Editing an antibody Fv against an AbrB/MazE/SpoVT family protein

The target was an AbrB/MazE/SpoVT family DNA-binding domain-containing protein from Eubacteriales: MTAIIRRMDPLGRVVIPKSIREQLGWQEGTPIEVIGSDDGIYLREQQTLTLSERVRRLQKEAVQEGASVEVIYQMNQLLDVLEDC

The starting Fv, numbered sequentially along its heavy (HC) and light (LC) chains, was: VH: QVQLQQSGAEVKKPGESLKISCEASGYIPDHFVIGWVRQMPGKGLEWMGIIILRYGLPRYSPPFQGQVTITADRSITTAYLEWSSLKASDTAMYYCARVSHKPRSREPIPWGQGTLVTVSS VL: DIQMTQSPDSLAVSLGERATINCESSQTLYDSLVGKDALAWYQQKPGQPPKLLISWASTRMSGVPDRFSGSGSGTSFTLTISSLQAEDVAVYYCQQQLDILFTFGQGTRLEIK

This is the structural model for those sequences.
Amino acid sequence: MTAIIRRMDPLGRVVIPKSIREQLGWQEGTPIEVIGSDDGIYLREQQTLTLSERVRRLQKEAVQEGASVEVIYQMNQLLDVLEDC
Amino acid sequence: QVQLQQSGAEVKKPGESLKISCEASGYIPDHFVIGWVRQMPGKGLEWMGIIILRYGLPRYSPPFQGQVTITADRSITTAYLEWSSLKASDTAMYYCARVSHKPRSREPIPWGQGTLVTVSS
Amino acid sequence: DIQMTQSPDSLAVSLGERATINCESSQTLYDSLVGKDALAWYQQKPGQPPKLLISWASTRMSGVPDRFSGSGSGTSFTLTISSLQAEDVAVYYCQQQLDILFTFGQGTRLEIK
């Protein structure tokens, strides 16, 4: 197993290796989430979701929270309108 | 573009169970909703209920609540209509149809071909 | 629950003449999300599934002849066949699509006089 080693500078910056950036399609301006954990940090590209995709995620959450079938159906109507372009 | 194929005609006796199917094929959107319609011999159309296929969530019209069960198998994009104990009054043609809400679409709304259920002693 | 009432129950019209079928709802069918009335018209011929003719009160579906038109708003709607053809003999249903009960009218049988 081969790790790429980088040093943190005095301002707390660490360079993400070019080979990794190219593999992931990250470039200048790519928004990155920085998520702390007990033993490290996790970096991932901030997800940019279309409005329809956001509504679908909310619908899944609404189902998990026990929303009525009427509410879930109304979210389907919203999706139909949003995708009717 | 979406096609609905229903299971074949059934001849049953009162008290028997039955499960008929409506299979969707073609491009199936994630928020696909199927409705079930009853038409008794010589009578009009009656909306029985819907199912939100993605979540298997049914909603029944009041006369059908507790009289039938609507379920789905999302893995094969199929909705079902089920009776635990058939009555002679269940004799009817049963249709499935897509519930569409795209307000500007002029595309035909798919209906299944119908499943004739005959319940007689 | 939204009740849907059609009139007349049956109608006989001469070929080439205008046929008019009315549908009344017990409450408004206006859908504020869409900005239109959630009312559909279906045609059903013997041995066939229903065929959607008109959606959203007045939008004619692809493949439906121009002689079919829908009008009305709120609680009162009309299906008009401007010049009746022999192939238009069928039962016609209105349906509210505002809530998930999708209530049909009782149907109107259209025949040639």

Every structure and effect described here came from a computational prediction, and none was measured.

The first step, HC Ile50Lys/Tyr55Asn with LC Leu33Phe/Phe102Tyr, was predicted to bind far worse than the start. HC Tyr55 in CDR-H2 had hydrogen-bonded to target Gln59 and lain against Lys60, Val63 and Ile72, a surface asparagine is probably too small to cover. LC Leu33 had rested on target Gln77, Leu78 and Val81. The variant could not be placed reliably, so the cause stayed uncertain.

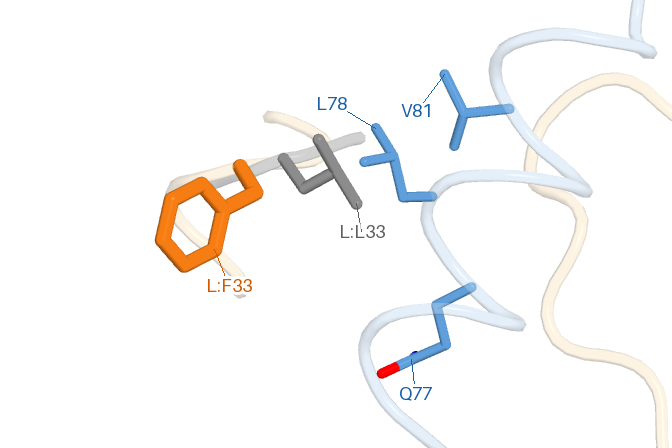
LC Leu33Phe overlaid on the earlier pose near target Gln77, Leu78 and Val81, with the old side chain gray, the new one orange and the target's residues blue. The close-ups each come from a single predicted structure, whose polar contacts are dashed; the description keeps to bonds found in a majority of the models.

HC Ile50Leu/Ile52Leu/Arg59Val with LC Leu33Phe was computed to be strongly unfavorable. HC Arg59 had formed a salt bridge with target Glu70, which valine cannot do, and HC Ile52 had sat against target Ile72 and Tyr73. Losing the charge was a plausible cost, but no dependable pose emerged to confirm it.

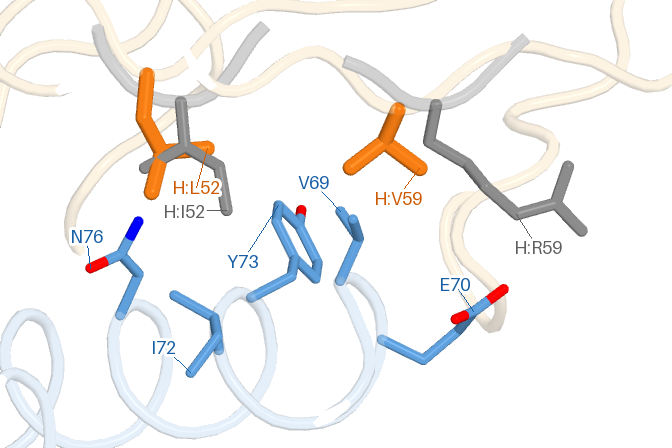
HC Ile52Leu/Arg59Val overlaid on the earlier pose, with target Val69, Glu70, Ile72 and Tyr73.

Step three, HC Ile52Leu/Leu57Phe, was predicted to diminish binding. Both CDR-H2 residues had contacted target Ile72. Their replacements were still hydrophobic, which suggested that shape mattered here, although the new arrangement was uncertain.

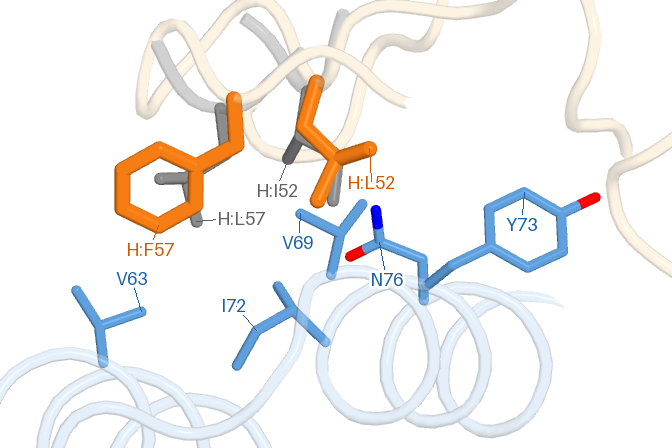
HC Ile52Leu/Leu57Phe with target Val63, Val69, Ile72 and Tyr73.

With HC Arg59Val/Lys102Asn/Arg104His and LC Leu33Met, the Fv was predicted to bind much worse. The HC edits removed positive charges that had faced target Glu70 and Asp84, probably weakening the attraction to this acidic surface. No reliable complex was obtained, and the start remained the running best.

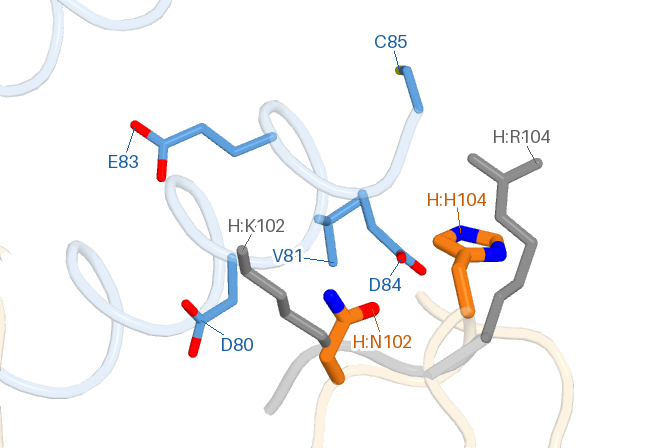
HC Lys102Asn/Arg104His overlaid on the earlier pose, with target Asp80, Glu83 and Asp84.

HC Pro58Met with LC Asp31Phe was predicted to boost binding and became the running best. In CDR-L1, the aspartate had only grazed target Gln77, whereas the broad phenylalanine ring packed against it. HC position 58 stayed at the fringe of target Val69, so the ring seemed the likelier contributor, though neither edit was tested alone. Elsewhere, HC His101 gained a hydrogen bond to target Gln77, while HC Arg104 lost its salt bridge to target Asp84.

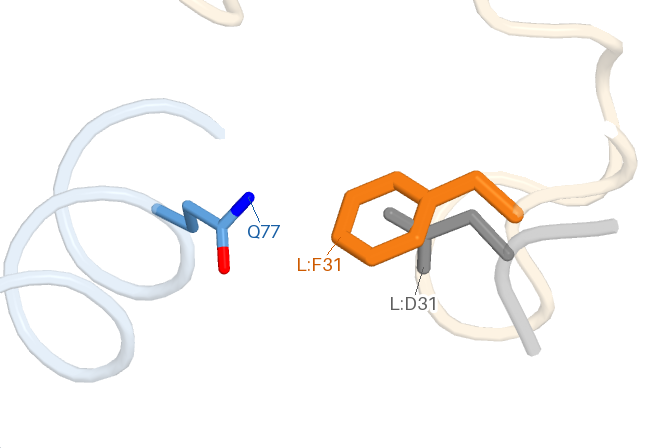
LC Asp31Phe with target Gln77.

Step six, HC Leu57Tyr/Arg59Asn/Arg104Met with LC Asp99Lys, was computed to be far less favorable than the new running best. It removed the arginine paired with target Glu70 and put a larger, more polar ring where HC Leu57 had met target Val69 and Ile72. Either could have hurt, but the pose was too doubtful to say.

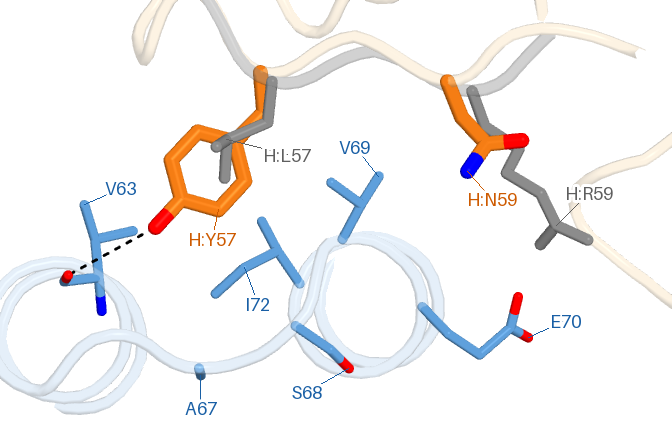
HC Leu57Tyr/Arg59Asn with target Val63, Val69, Glu70 and Ile72.

HC Asp30Glu/Tyr55His/Arg104Ile with LC Asp99Thr was predicted to diminish binding sharply. HC Tyr55 had covered target Gln59, Val63 and Ile72, and a smaller, more polar histidine may have suited that partly hydrophobic patch poorly. The new contacts could not be established.

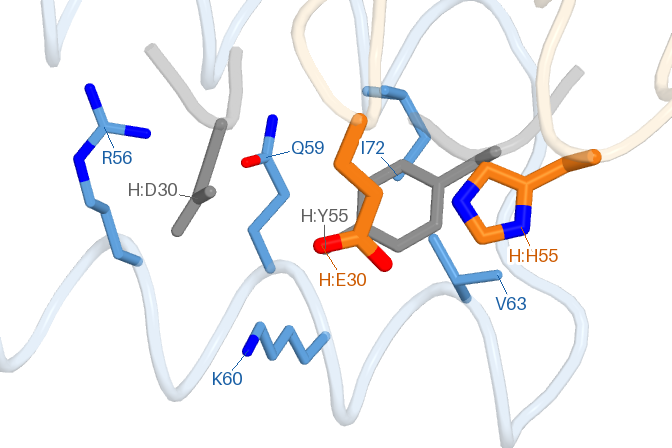
HC Asp30Glu/Tyr55His with target Arg56, Gln59, Lys60, Val63 and Ile72.

In CDR-H3, HC Lys102Glu/Arg104Asn was computed to be highly unfavorable. Both basic residues had contacted target Asp84, and the lysine had also reached Asp80. Putting a carboxylate there while removing both positive charges probably caused repulsion, although there was no trustworthy pose to show it.

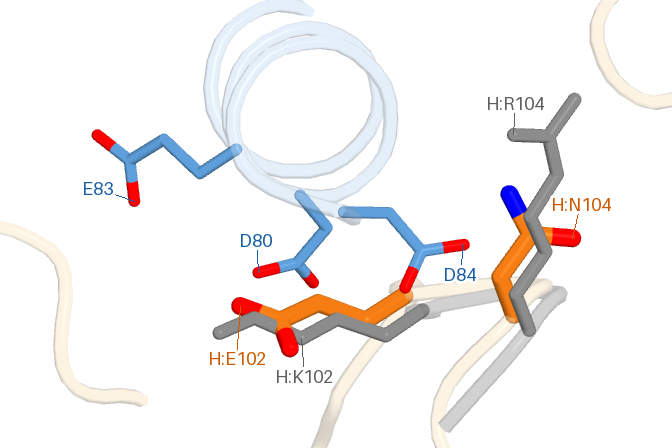
HC Lys102Glu/Arg104Asn overlaid on the earlier pose, with target Asp80, Glu83 and Asp84.

Step nine, HC His31Asn/Phe32Leu in CDR-H1, was predicted to bind better and was carried forward. Asparagine kept the histidine's hydrogen bond to target Asp80 but gave up its packing against Asn76 and Leu79. HC position 32 had no persistent target contact before or after. HC Lys102 gained contacts with target Glu83, including a hydrogen bond to its backbone, while HC His101 lost hydrogen bonds to target Tyr73 and Gln77. These mixed changes did not clearly explain the gain.

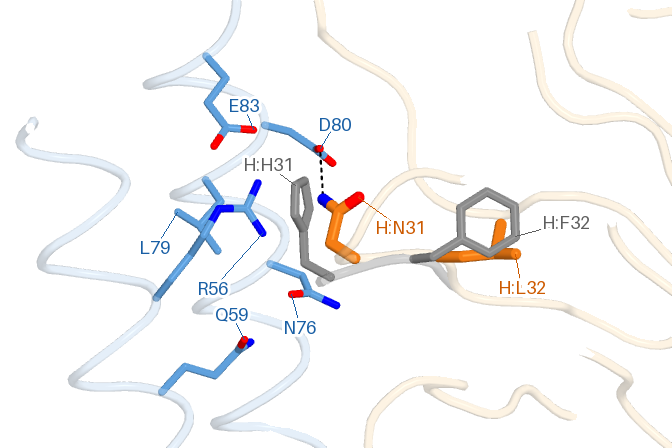
HC His31Asn/Phe32Leu with target Asn76, Leu79, Asp80 and Glu83.

LC Met61Ala/Asp99Gly left predicted binding essentially unchanged and was not kept. LC position 61 made no lasting contact either way, while the glycine in CDR-L3 formed a backbone hydrogen bond to target Tyr73. HC Asp30 gained a salt bridge to target Arg56, but HC Lys102 let go of target Glu83, so gains and losses may have cancelled.

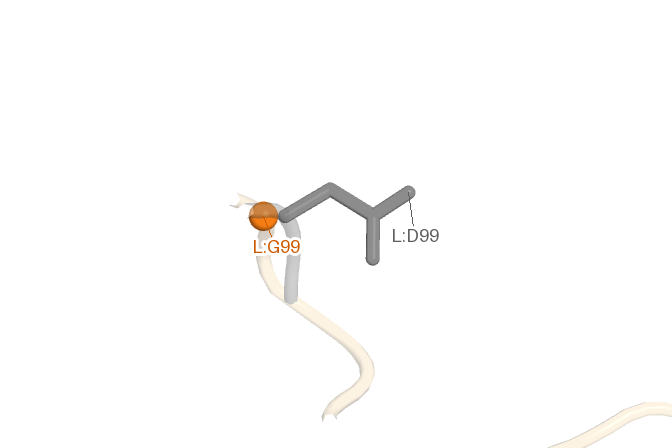
LC Asp99Gly, with no target residue near enough to be drawn.

The combination of HC Ile52Met/Pro103Glu and LC Leu33Ala/Ile100Trp was predicted to bind far worse. HC Glu103 brought a negative charge close to target Asp84, where proline had packed. LC Ala33 only brushed target Val81 and no longer covered Gln77 or Leu78. LC Trp100 hydrogen-bonded to target Glu70 but lost Tyr73, and HC Met52 kept target Ile72 and Tyr73 but lost Val69. Repulsion and reduced hydrophobic contact probably both contributed.

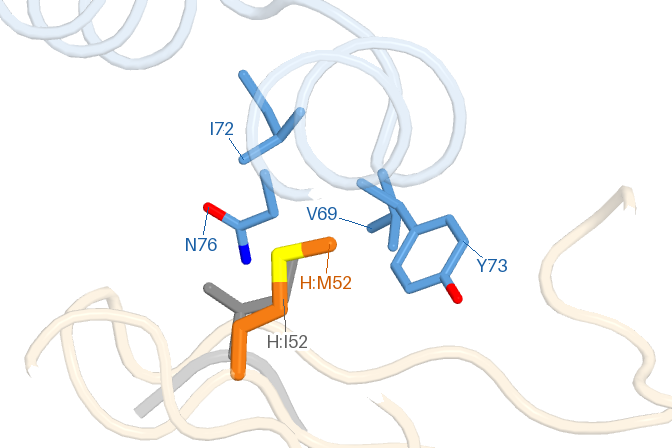
HC Ile52Met with target Val69, Ile72, Tyr73 and Asn76.

Step twelve, HC Lys102Trp with LC Phe102Met, was computed to be unfavorable. The tryptophan packed against and hydrogen-bonded to target Asp80, but lacked the lysine's charge and its contacts with Glu83 and Asp84. LC position 102 stayed in marginal contact with target Tyr73, which made the lost lysine the more plausible cause.

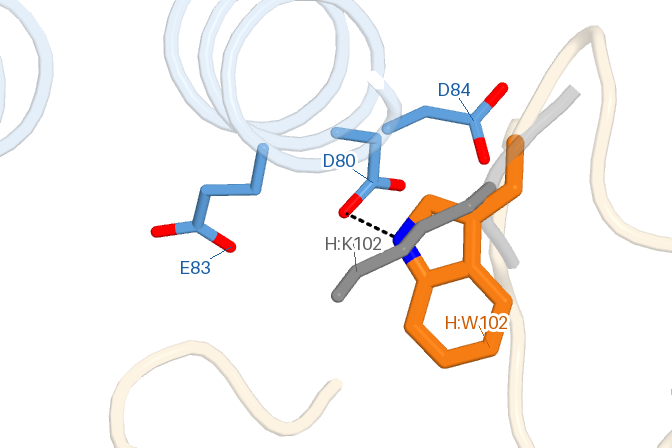
HC Lys102Trp with target Asp80, Glu83 and Asp84.

HC Arg54Glu/Met58Pro/Ser100Val with LC Asp99Gly was predicted to boost binding and became the running best. HC Glu54 just reached target Lys60, where the arginine had made no stable contact, so reversing the charge may have suited this basic region. The restored HC Pro58, HC Val100 and LC Gly99 only skimmed target Val69, Asp80 and Tyr73, respectively. HC Asp30 and Tyr55 gained packing against target Arg56 and Lys60, but no single edit could be credited.

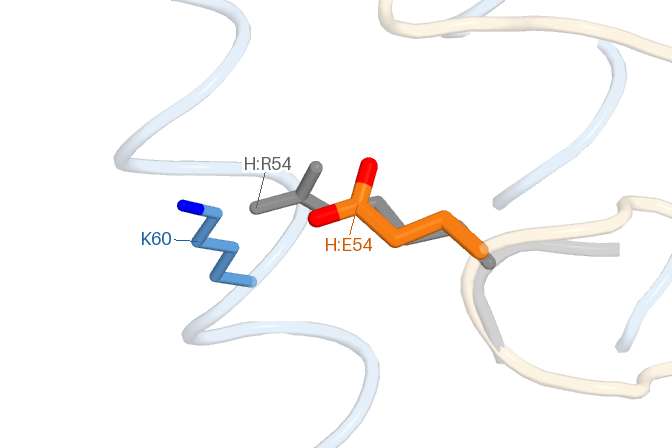
HC Arg54Glu with target Lys60.

With HC Arg104Gly and LC Leu33Phe, the design was predicted to bind worse. Glycine preserved the backbone hydrogen bond to target Asp84 but had no side chain to lay against it. Phenylalanine held target Leu78 and Val81 but lost Gln77. Either loss of packing could have been responsible.

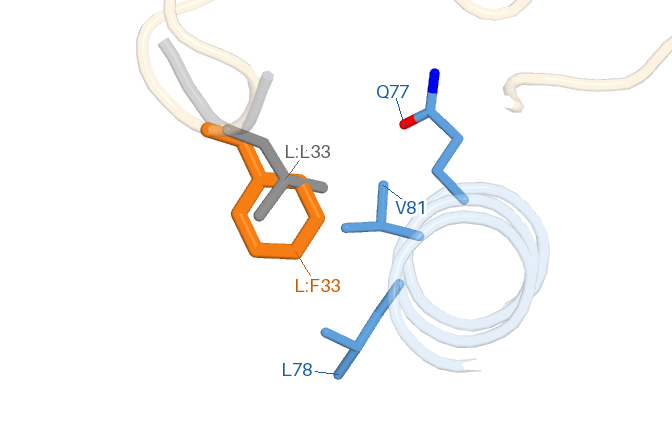
LC Leu33Phe with target Gln77, Leu78 and Val81.

HC Tyr55Pro/Arg104Met was computed to be unfavorable. Proline retained only target Val63, losing the hydrogen bond to Gln59 and the packing against Gln59, Lys60 and Ile72. Methionine kept the arginine's contacts with target Asp84, which pointed toward the missing tyrosine, although the lost charge may also have mattered.

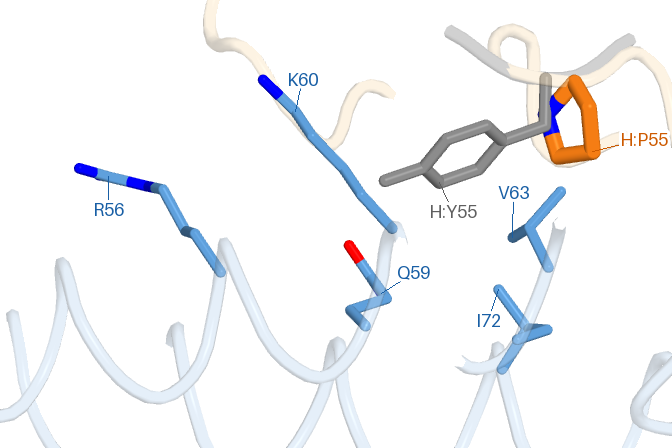
HC Tyr55Pro with target Gln59, Lys60, Val63 and Ile72.

The best design overall came from step thirteen and carried HC His31Asn/Phe32Leu/Arg54Glu/Ser100Val and LC Asp31Phe/Asp99Gly. It had a confidently modelled interface and was predicted to bind far better than the start: VH: QVQLQQSGAEVKKPGESLKISCEASGYIPDNLVIGWVRQMPGKGLEWMGIIILEYGLPRYSPPFQGQVTITADRSITTAYLEWSSLKASDTAMYYCARVVHKPRSREPIPWGQGTLVTVSS VL: DIQMTQSPDSLAVSLGERATINCESSQTLYFSLVGKDALAWYQQKPGQPPKLLISWASTRMSGVPDRFSGSGSGTSFTLTISSLQAEDVAVYYCQQQLGILFTFGQGTRLEIK

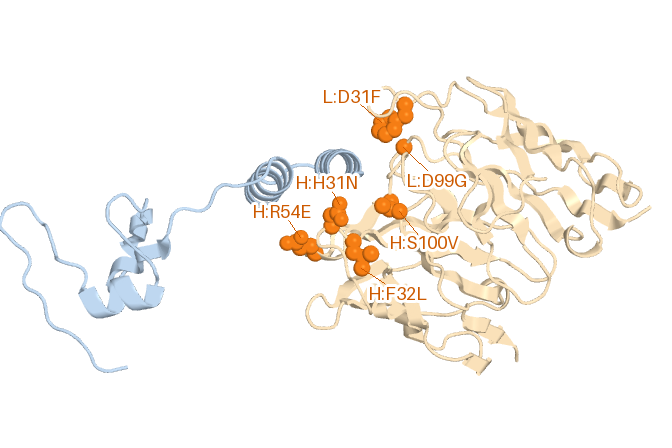
The whole final complex, with the target pale blue, the binder pale orange and the side chains that differ from the start as orange spheres.

The predictions favored a hydrophobic center laid along the target's helices. HC Ile52, Leu57 and Val99 and LC Ile100 covered target Val69, Ile72 and Tyr73, while LC Phe31 and Leu33 covered target Gln77, Leu78 and Val81. They also favored a large, hydrogen-bonding aromatic at HC 55, beside target Gln59, and a partner for target Asp80 at HC 31. Around that center they favored complementary charges: acidic HC 30 and 54 toward target Arg56 and Lys60, arginine at HC 59 for target Glu70, and basic HC 102 and 104 toward target Asp80, Glu83 and Asp84. Because edits always came in groups, these preferences remained inferences, but the predictions argued against placing acids near target Asp84, removing those basic residues, shrinking HC Tyr55, or reshaping HC Ile52, HC Leu57 and LC Leu33.